# Fitting an antibody to the helices of a DUF3606 protein

A phenylalanine, the first of an adjacent pair, stood out among the leucines, small residues and charged side chains of this helical site. The target was a DUF3606 domain-containing protein from Azospirillum, possibly just one domain of it, and the binder was an antibody Fv. All structures and binding effects here were predicted by computation, and none was measured.

Target sequence: MEHDDMTKKKGGELEIIARQFGFARDQLSAVADRMERAGFGDLAGEVRLLAGSAQFFLGEFERERGNAPTVEA

Starting design: VH: QVQLQESGPGLVKPSETLSLTCTVSGYSSRRLALWGWIRQPPGKGLEWIGSILTRGITYYNPSLKTRVTISVDTSKNQFSLKLSSVTAADTAVYYCARVKQYWNPRSRHLVFYFDIWGQGTMVTVSS VL: QSALTQPPSASGSPGQSVTISCTGTSSNIGGGAYVSWYQQHPGKAPKLMIYEDSKRASGVPDRFSGSKSGNTASLTVSGLQAEDEADYYCSSVDSSNNAVFGGGTKLTVL

Predicted complex (target, then binder):
Amino acid sequence: MEHDDMTKKKGGELEIIARQFGFARDQLSAVADRMERAGFGDLAGEVRLLAGSAQFFLGEFERERGNAPTVEA
Amino acid sequence: QVQLQESGPGLVKPSETLSLTCTVSGYSSRRLALWGWIRQPPGKGLEWIGSILTRGITYYNPSLKTRVTISVDTSKNQFSLKLSSVTAADTAVYYCARVKQYWNPRSRHLVFYFDIWGQGTMVTVSS
Amino acid sequence: QSALTQPPSASGSPGQSVTISCTGTSSNIGGGAYVSWYQQHPGKAPKLMIYEDSKRASGVPDRFSGSKSGNTASLTVSGLQAEDEADYYCSSVDSSNNAVFGGGTKLTVL
Repeated sequence: MEHDDMTKKKGGELEIIARQFGFARDQLSAVADRMERAGFGDLAGEVRLLAGSAQFFLGEFERERGNAPTVEA
Repeated sequence: QVQLQESGPGLVKPSETLSLTCTVSGYSSRRLALWGWIRQPPGKGLEWIGSILTRGITYYNPSLKTRVTISVDTSKNQFSLKLSSVTAADTAVYYCARVKQYWNPRSRHLVFYFDIWGQGTMVTVSS
Repeated sequence: QSALTQPPSASGSPGQSVTISCTGTSSNIGGGAYVSWYQQHPGKAPKLMIYEDSKRASGVPDRFSGSKSGNTASLTVSGLQAEDEADYYCSSVDSSNNAVFGGGTKLTVL
């Protein structure tokens, strides 16, 4: 289990990254909604694309960390 | 008023590279947009090949990723598909499309769909 | 081998209703992923009909409706008309954020 302790600390950091990424994605969606209501519909659409891209990158990050080898050396 | 038009050779020899261009009108490719390529083998269903954000960030179908390059030329309002090492299995109608993509924070799901399509171009891989 | 399963054909008489199913797995529809539907007439490009499970695209008549429950999404075409004869494809996003399509359903109006 001591071998797994180092892996868990790396895993904890990876979880924090995923959460922060998700928060940023959600904020972009919220900003886009406010921009649309304020009459900036075209730009809101571009910001929505950024939110979708953030989800795409988060999905890639999740896949890569789920496929990471268990051997760190 | 966004319109998409595919262009490129209709016949490609095995092992060569399939190269297609999609010309976008009614929309500036310098504006942030997401564009996609989809193909349909004769008598079969649709397959997403990949997508590109205007500033060059690409998303590829994992099954094709090693053979696919999608690029954008903002000065010409064009984006392109290159598929290397083609075989008869790559014979298909190729469509370009505009992708609508956004995140719904309530449902916590990505919305992803193709709202505008080109007319399609048939590419046959044959010697 | 389509990631989403549709019946290969469906049919109905003019004025009737037809429902086309689209069944996925827990990695896509069953996990709550959104579904879109496309109509394709022979020799033509697909046309978006439904997005976000049940929202109609601009210009699509309200006799087209979409729904989703569990692993299955459904497209219902009511008041069936001759021009509704076409192939219909569902689409979703899998757990890796890849777009996936159903195998298509040929709708015949008789």

Binder residues are labelled VH or VL and numbered sequentially along each chain.

## 1. VH positions 31, 103 and 110, and VL position 98

The first step combined R to K at position 31, W to L at position 103 and L to Q at position 110 in VH with N to F at position 98 in VL. The starting design had no reliable placement on the target, so the old residues' contacts were unknown.

Once these replacements were introduced, the predicted interaction weakened, and they were dropped. The placement remained uncertain, and no single replacement could be blamed.

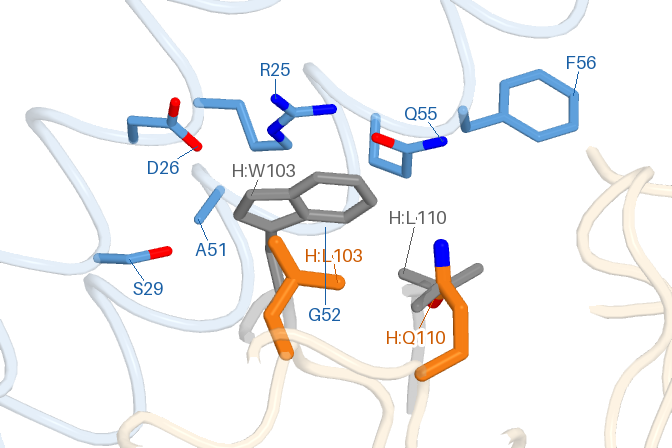
VH W to L at position 103 and L to Q at position 110, with target residues including D26, Q55 and F56; old side chains are gray, new ones orange and target residues blue. Each close-up shows one of several predicted models, with close polar atoms joined by dashes; the discussion ignores those that don't recur across predictions.

## 2. VH position 32

In CDR-H1, the replacement was L to I at position 32, again with no known contacts. In its presence, predicted binding appeared unaffected, and leucine stayed. Moving the branch of a hydrophobic side chain was a modest change, and it left the binding mode unresolved.

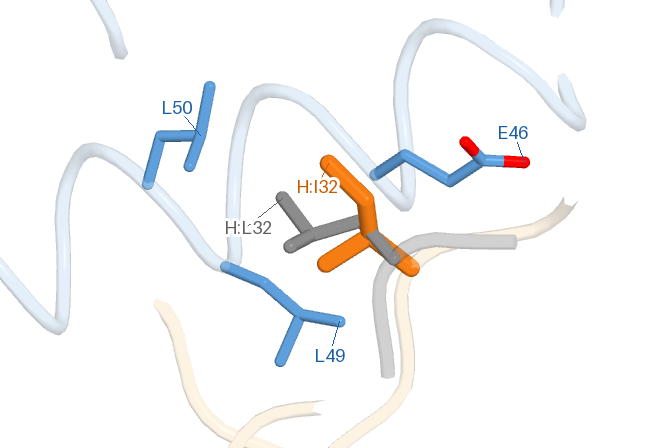
VH L to I at position 32, with target E46, L49 and L50.

## 3. VH position 57

Next came I to T at position 57 in CDR-H2, whose partners were also unknown. The mutant looked like a wash in the prediction and was set aside. Threonine kept the branching and added a hydroxyl, but there was still no dependable complex to interpret.

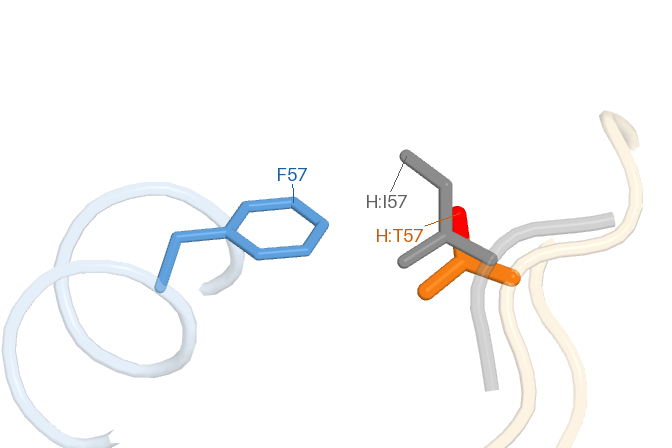
VH I to T at position 57, with target F57.

## 4. VH position 101

This step made Q to M at position 101 in CDR-H3, where glutamine had no assignable contacts. Against the starting design, the computed outcome was positive for binding, and this became the best design so far.

The antibody now had a credible placement, with VH M101 lying against target L49, G52 and S53. Glycine leaves a hollow on a helix, and a flexible, nonpolar methionine probably filled the space beside the leucine better than a polar amide could.

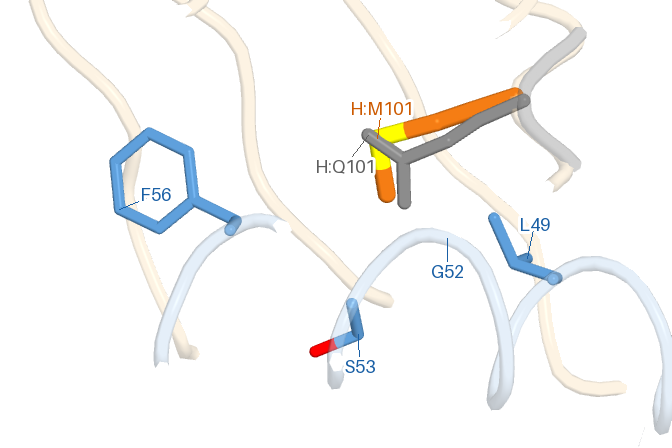
VH Q to M at position 101, with target L49, G52, S53 and F56.

## 5. VL position 97

In CDR-L3, N to A at position 97 shortened a residue that rested on target F56. I would call it neutral for predicted binding, and it was not kept. Alanine still met the ring, which suggested that the amide contributed little.

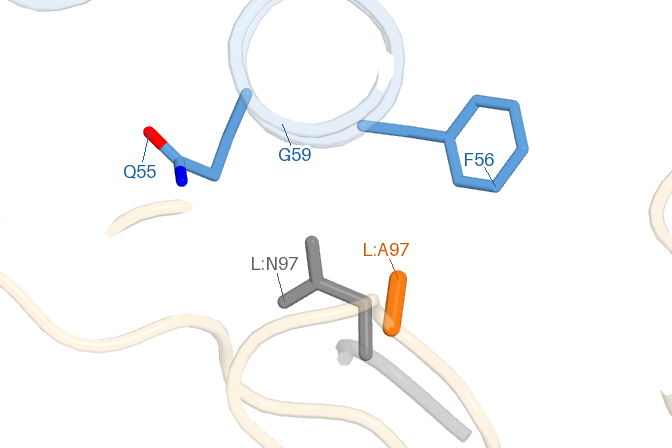
VL N to A at position 97, with target Q55, F56 and G59.

## 6. VH position 110

The replacement L to S at position 110 removed a CDR-H3 leucine that lay against target G52 and Q55. Once serine was introduced, the modelled interaction persisted much as before, and leucine stayed. Serine only grazed target Q55, so the lost packing apparently mattered little.

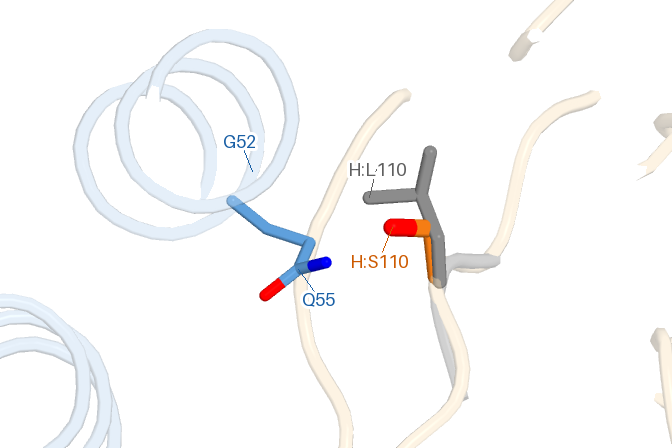
VH L to S at position 110, with target G52 and Q55.

## 7. VH positions 33, 59 and 103, and VL position 96

VH received A to E at position 33, Y to M at position 59 and W to K at position 103, and VL received S to W at position 96. VH A33 had brushed target L49, and VL S96 had brushed target R63. VH Y59 had hydrogen-bonded to target S53 and leaned on F56. VH W103 had covered target R25, A51 and Q55, with a hydrogen bond to D26 and a backbone one to S29.

With these replacements present, predicted binding appeared diminished, and they were discarded. The complex lost its reliable placement. Removing the broad indole or putting a charge near target L49 could have been responsible, but neither was tested alone.

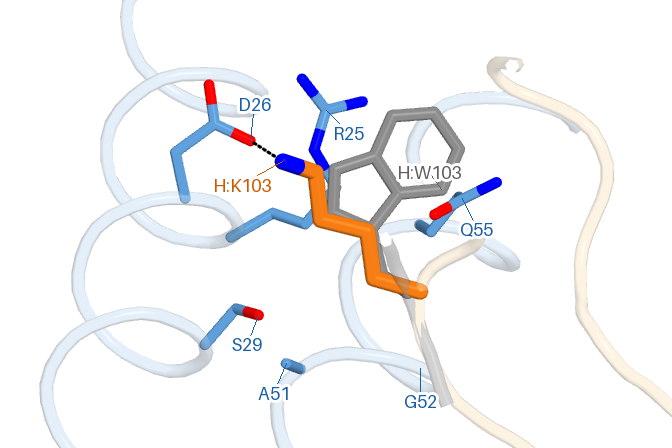
VH W to K at position 103, with target R25, D26, S29, A51 and Q55.

## 8. VH position 105

The replacement P to R at position 105 changed a CDR-H3 proline that sat against target D26 and S29. The mutant looked like an improvement in the prediction and became the best design so far.

Arginine kept those contacts, reached target A30, hydrogen-bonded to S29 and formed a salt bridge with D33. Its long stem and positive tip probably suited this acidic helix face.

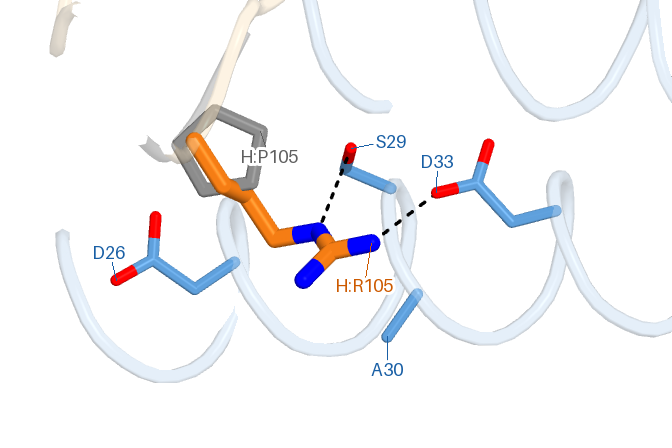
VH P to R at position 105, with target D26, S29, A30 and D33.

## 9. VL position 97

Here N to G at position 97 removed the side chain that touched target F56. Against the best design so far, the computed outcome was flat, and asparagine stayed. Glycine made no lasting contact, so even that packing seemed dispensable.

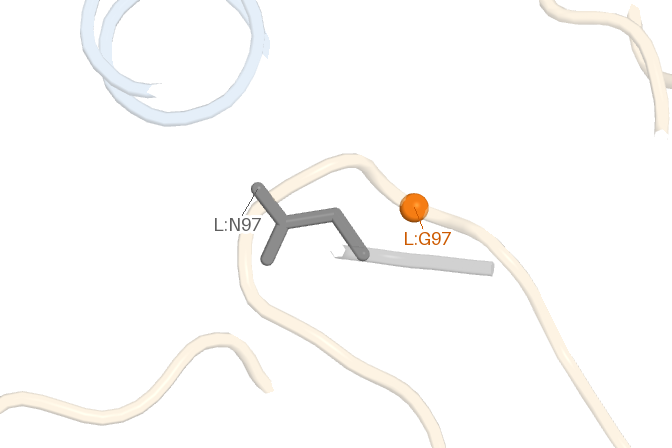
VL N to G at position 97, with the old binder overlaid on the new pose and no target residue near enough to draw.

## 10. VH position 102

The replacement Y to S at position 102 removed a CDR-H3 ring that lay on target R48. I would call it neutral for predicted binding, and it was not adopted at this step. Serine still touched target R48, suggesting that the ring was unnecessary. A salt bridge from VH R31 to target D42 also vanished, at no evident net cost.

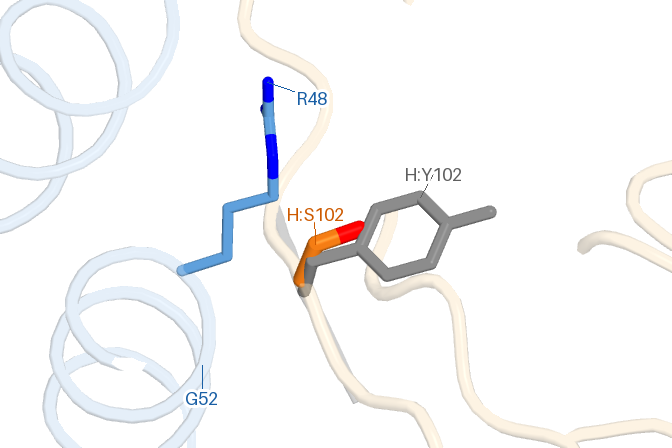
VH Y to S at position 102, with target R48 and G52.

## 11. VH positions 34, 99, 102 and 108

This step combined L to F at position 34, V to I at position 99, Y to L at position 102 and R to L at position 108. VH L34 had pressed on target L49 and VH Y102 on target R48, while VH V99 had no regular partner. VH R108 had formed a salt bridge with target D26, close to the like-charged R25.

Once these were introduced, the predicted interaction weakened sharply, and the set was rejected. No trustworthy placement remained. Crowding at target L49 and loss of the salt bridge were plausible causes that could not be separated.

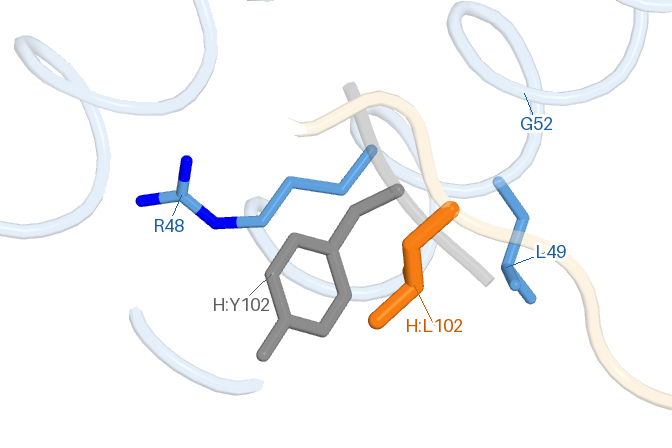
VH Y to L at position 102, with target R48, L49 and G52.

## 12. VH positions 101, 105 and 106, and VL position 97

VH received M to R at position 101, R to L at position 105 and R to G at position 106, and VL received N to D at position 97. VH M101 had touched target G52 and S53, and VH R105 had spanned target D26, S29, A30 and D33. VH R106 had no steady partner, and VL N97 had rested on target F56.

In their presence, predicted binding appeared diminished, and none was kept. VH R101 hydrogen-bonded to the target G52 backbone, VL D97 hydrogen-bonded to target Q55, VH L105 touched only target D26 and A30, and VH G106 stayed clear. VH R31 lost target D42, and VH L110 lost target G52. The new polar bonds may not have repaid the lost contacts, though no single cause was isolated.

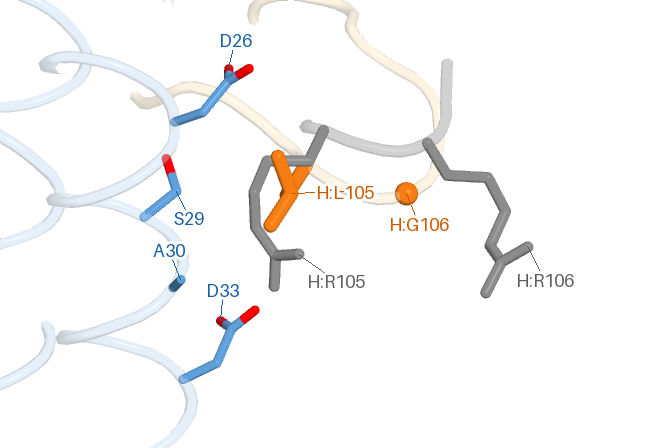
VH R to L at position 105 and R to G at position 106, with target D26, S29, A30 and D33.

## 13. VH position 105

The replacement R to Q at position 105 acted alone on the arginine that stretched from target D26 to D33. The mutant looked like a step backward in the prediction, so arginine stayed.

Glutamine touched target D26 and S29 and hydrogen-bonded to the D26 backbone, but like proline it missed A30 and D33, which probably explained the loss. VH R31 also left target D42, although that had been tolerated in step 10.

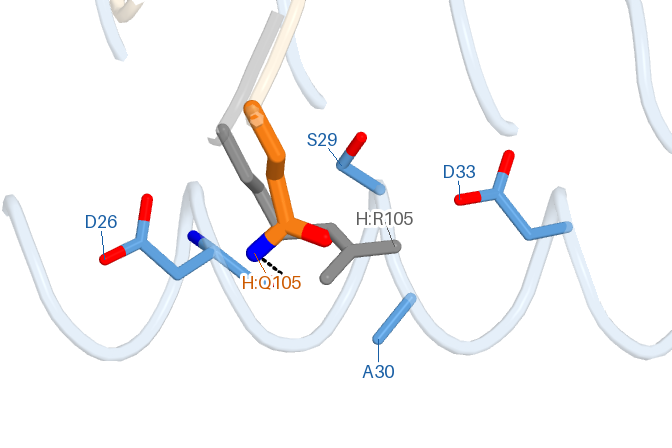
VH R to Q at position 105, with target D26, S29, A30 and D33.

## 14. VH position 106

Next, R to G at position 106 was tried alone, on a residue with no persistent target contact. The computed outcome was flat against the best design so far, which was retained. Glycine made no contact either, so this replacement was an unlikely cause of the decline in step 12.

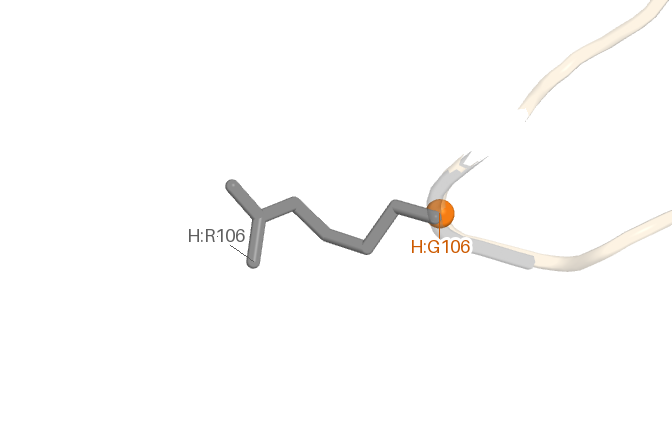
VH R to G at position 106, with no target residue near enough to draw.

## 15. VH positions 55, 102, 105 and 112

This step joined R to L at position 55, Y to S at position 102, R to L at position 105 and F to I at position 112. Neither VH R55, in CDR-H2, nor VH F112, in CDR-H3, had held a target contact. VH Y102 had lain on target R48, and VH R105 along target D26, S29, A30 and D33.

I would call the combination a winner for predicted binding by a large margin, and it became the best design so far. VH I112 now met target F56, VH S102 kept target R48, and VH L55 remained out of contact. VH L105 covered target D26, S29 and A30, so the D33 salt bridge was not essential in this setting. Added nonpolar packing may have helped, but no single replacement could be credited: serine 102 had been neutral alone, and leucine 105 had also appeared in step 12.

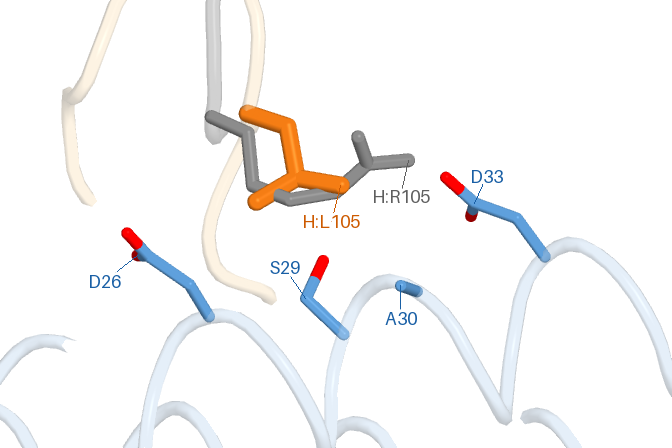
VH R to L at position 105, with target D26, S29, A30 and D33.

## 16. VH position 33

In CDR-H1, A to L at position 33 enlarged a residue that just skimmed target L49. Once leucine was introduced, the predicted interaction weakened, and alanine stayed. Leucine also only skimmed target L49. The contacts did not explain the loss, though extra bulk may have disturbed the loop.

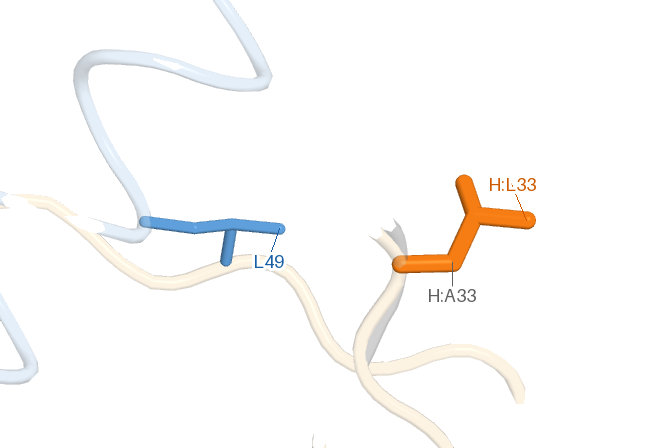
VH A to L at position 33, with target L49.

## 17. VH position 59

The replacement Y to F at position 59 removed the hydroxyl from a CDR-H2 residue that hydrogen-bonded to target S53 and leaned on F56. In its presence, predicted binding appeared unaffected, and tyrosine stayed. Phenylalanine retained the contact with target F56, suggesting that the hydrogen bond added little.

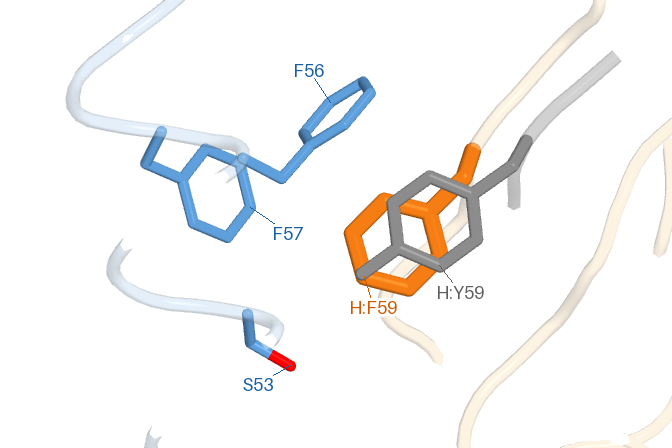
VH Y to F at position 59, with target S53, F56 and F57.

## 18. VH position 34

The replacement L to R at position 34 put a charge where a CDR-H1 leucine had pressed on target L49. The mutant looked like a large step backward in the prediction and was rejected. Arginine hardly reached target L49, so a snug hydrophobic contact had probably been traded for a poorly accommodated charge.

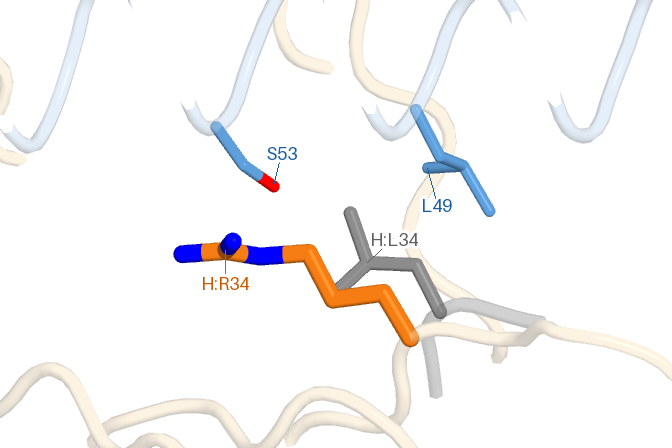
VH L to R at position 34, with target L49 and S53.

## What this target wanted from a binder

The best design overall came from step 15. All its changes lay in VH: R to L at position 55, Q to M at position 101, Y to S at position 102, P to L at position 105 and F to I at position 112. It was predicted to bind far better than the start, with moderate confidence in the interface.

Final design: VH: QVQLQESGPGLVKPSETLSLTCTVSGYSSRRLALWGWIRQPPGKGLEWIGSILTLGITYYNPSLKTRVTISVDTSKNQFSLKLSSVTAADTAVYYCARVKMSWNLRSRHLVIYFDIWGQGTMVTVSS VL: QSALTQPPSASGSPGQSVTISCTGTSSNIGGGAYVSWYQQHPGKAPKLMIYEDSKRASGVPDRFSGSKSGNTASLTVSGLQAEDEADYYCSSVDSSNNAVFGGGTKLTVL

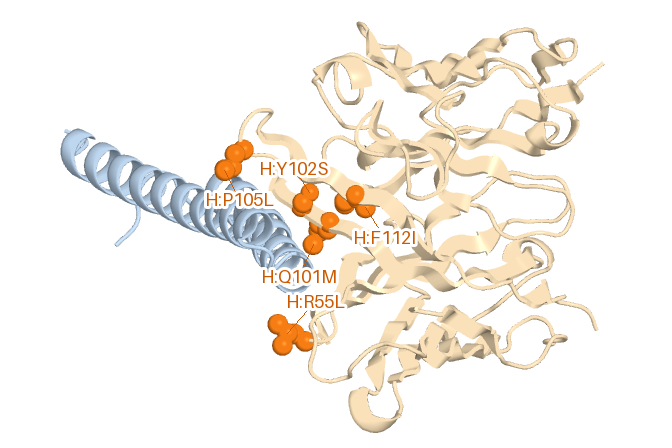
The final complex, with the target pale blue, the binder pale orange and side chains that differ from the start as orange spheres.

The predictions favored nonpolar cover over target L49, G52 and F56. VH L32, L34, L53 and M101 gathered around target L49, while VH Y59, M101, L110 and I112 met target F56. Methionine at VH 101 and leucine at VH 34 had the clearest support from single replacements.

Near target D26, S29 and A30, the predictions favored a side chain at VH 105 that reached A30: arginine, or leucine in the final combination. VH W103 bridged the helices, and salt bridges joined VH R108 to target D26 and VH R31 to target E46, though none of these binder residues was tested alone. VH 102, 106 and 110 and VL 97 tolerated small residues, and VH 59 did not need its hydroxyl.

The replacements to avoid, according to the predictions, were arginine at VH 34 beside target L49, a bulky leucine at VH 33, and a return to glutamine at VH 101 or a switch to it at VH 105.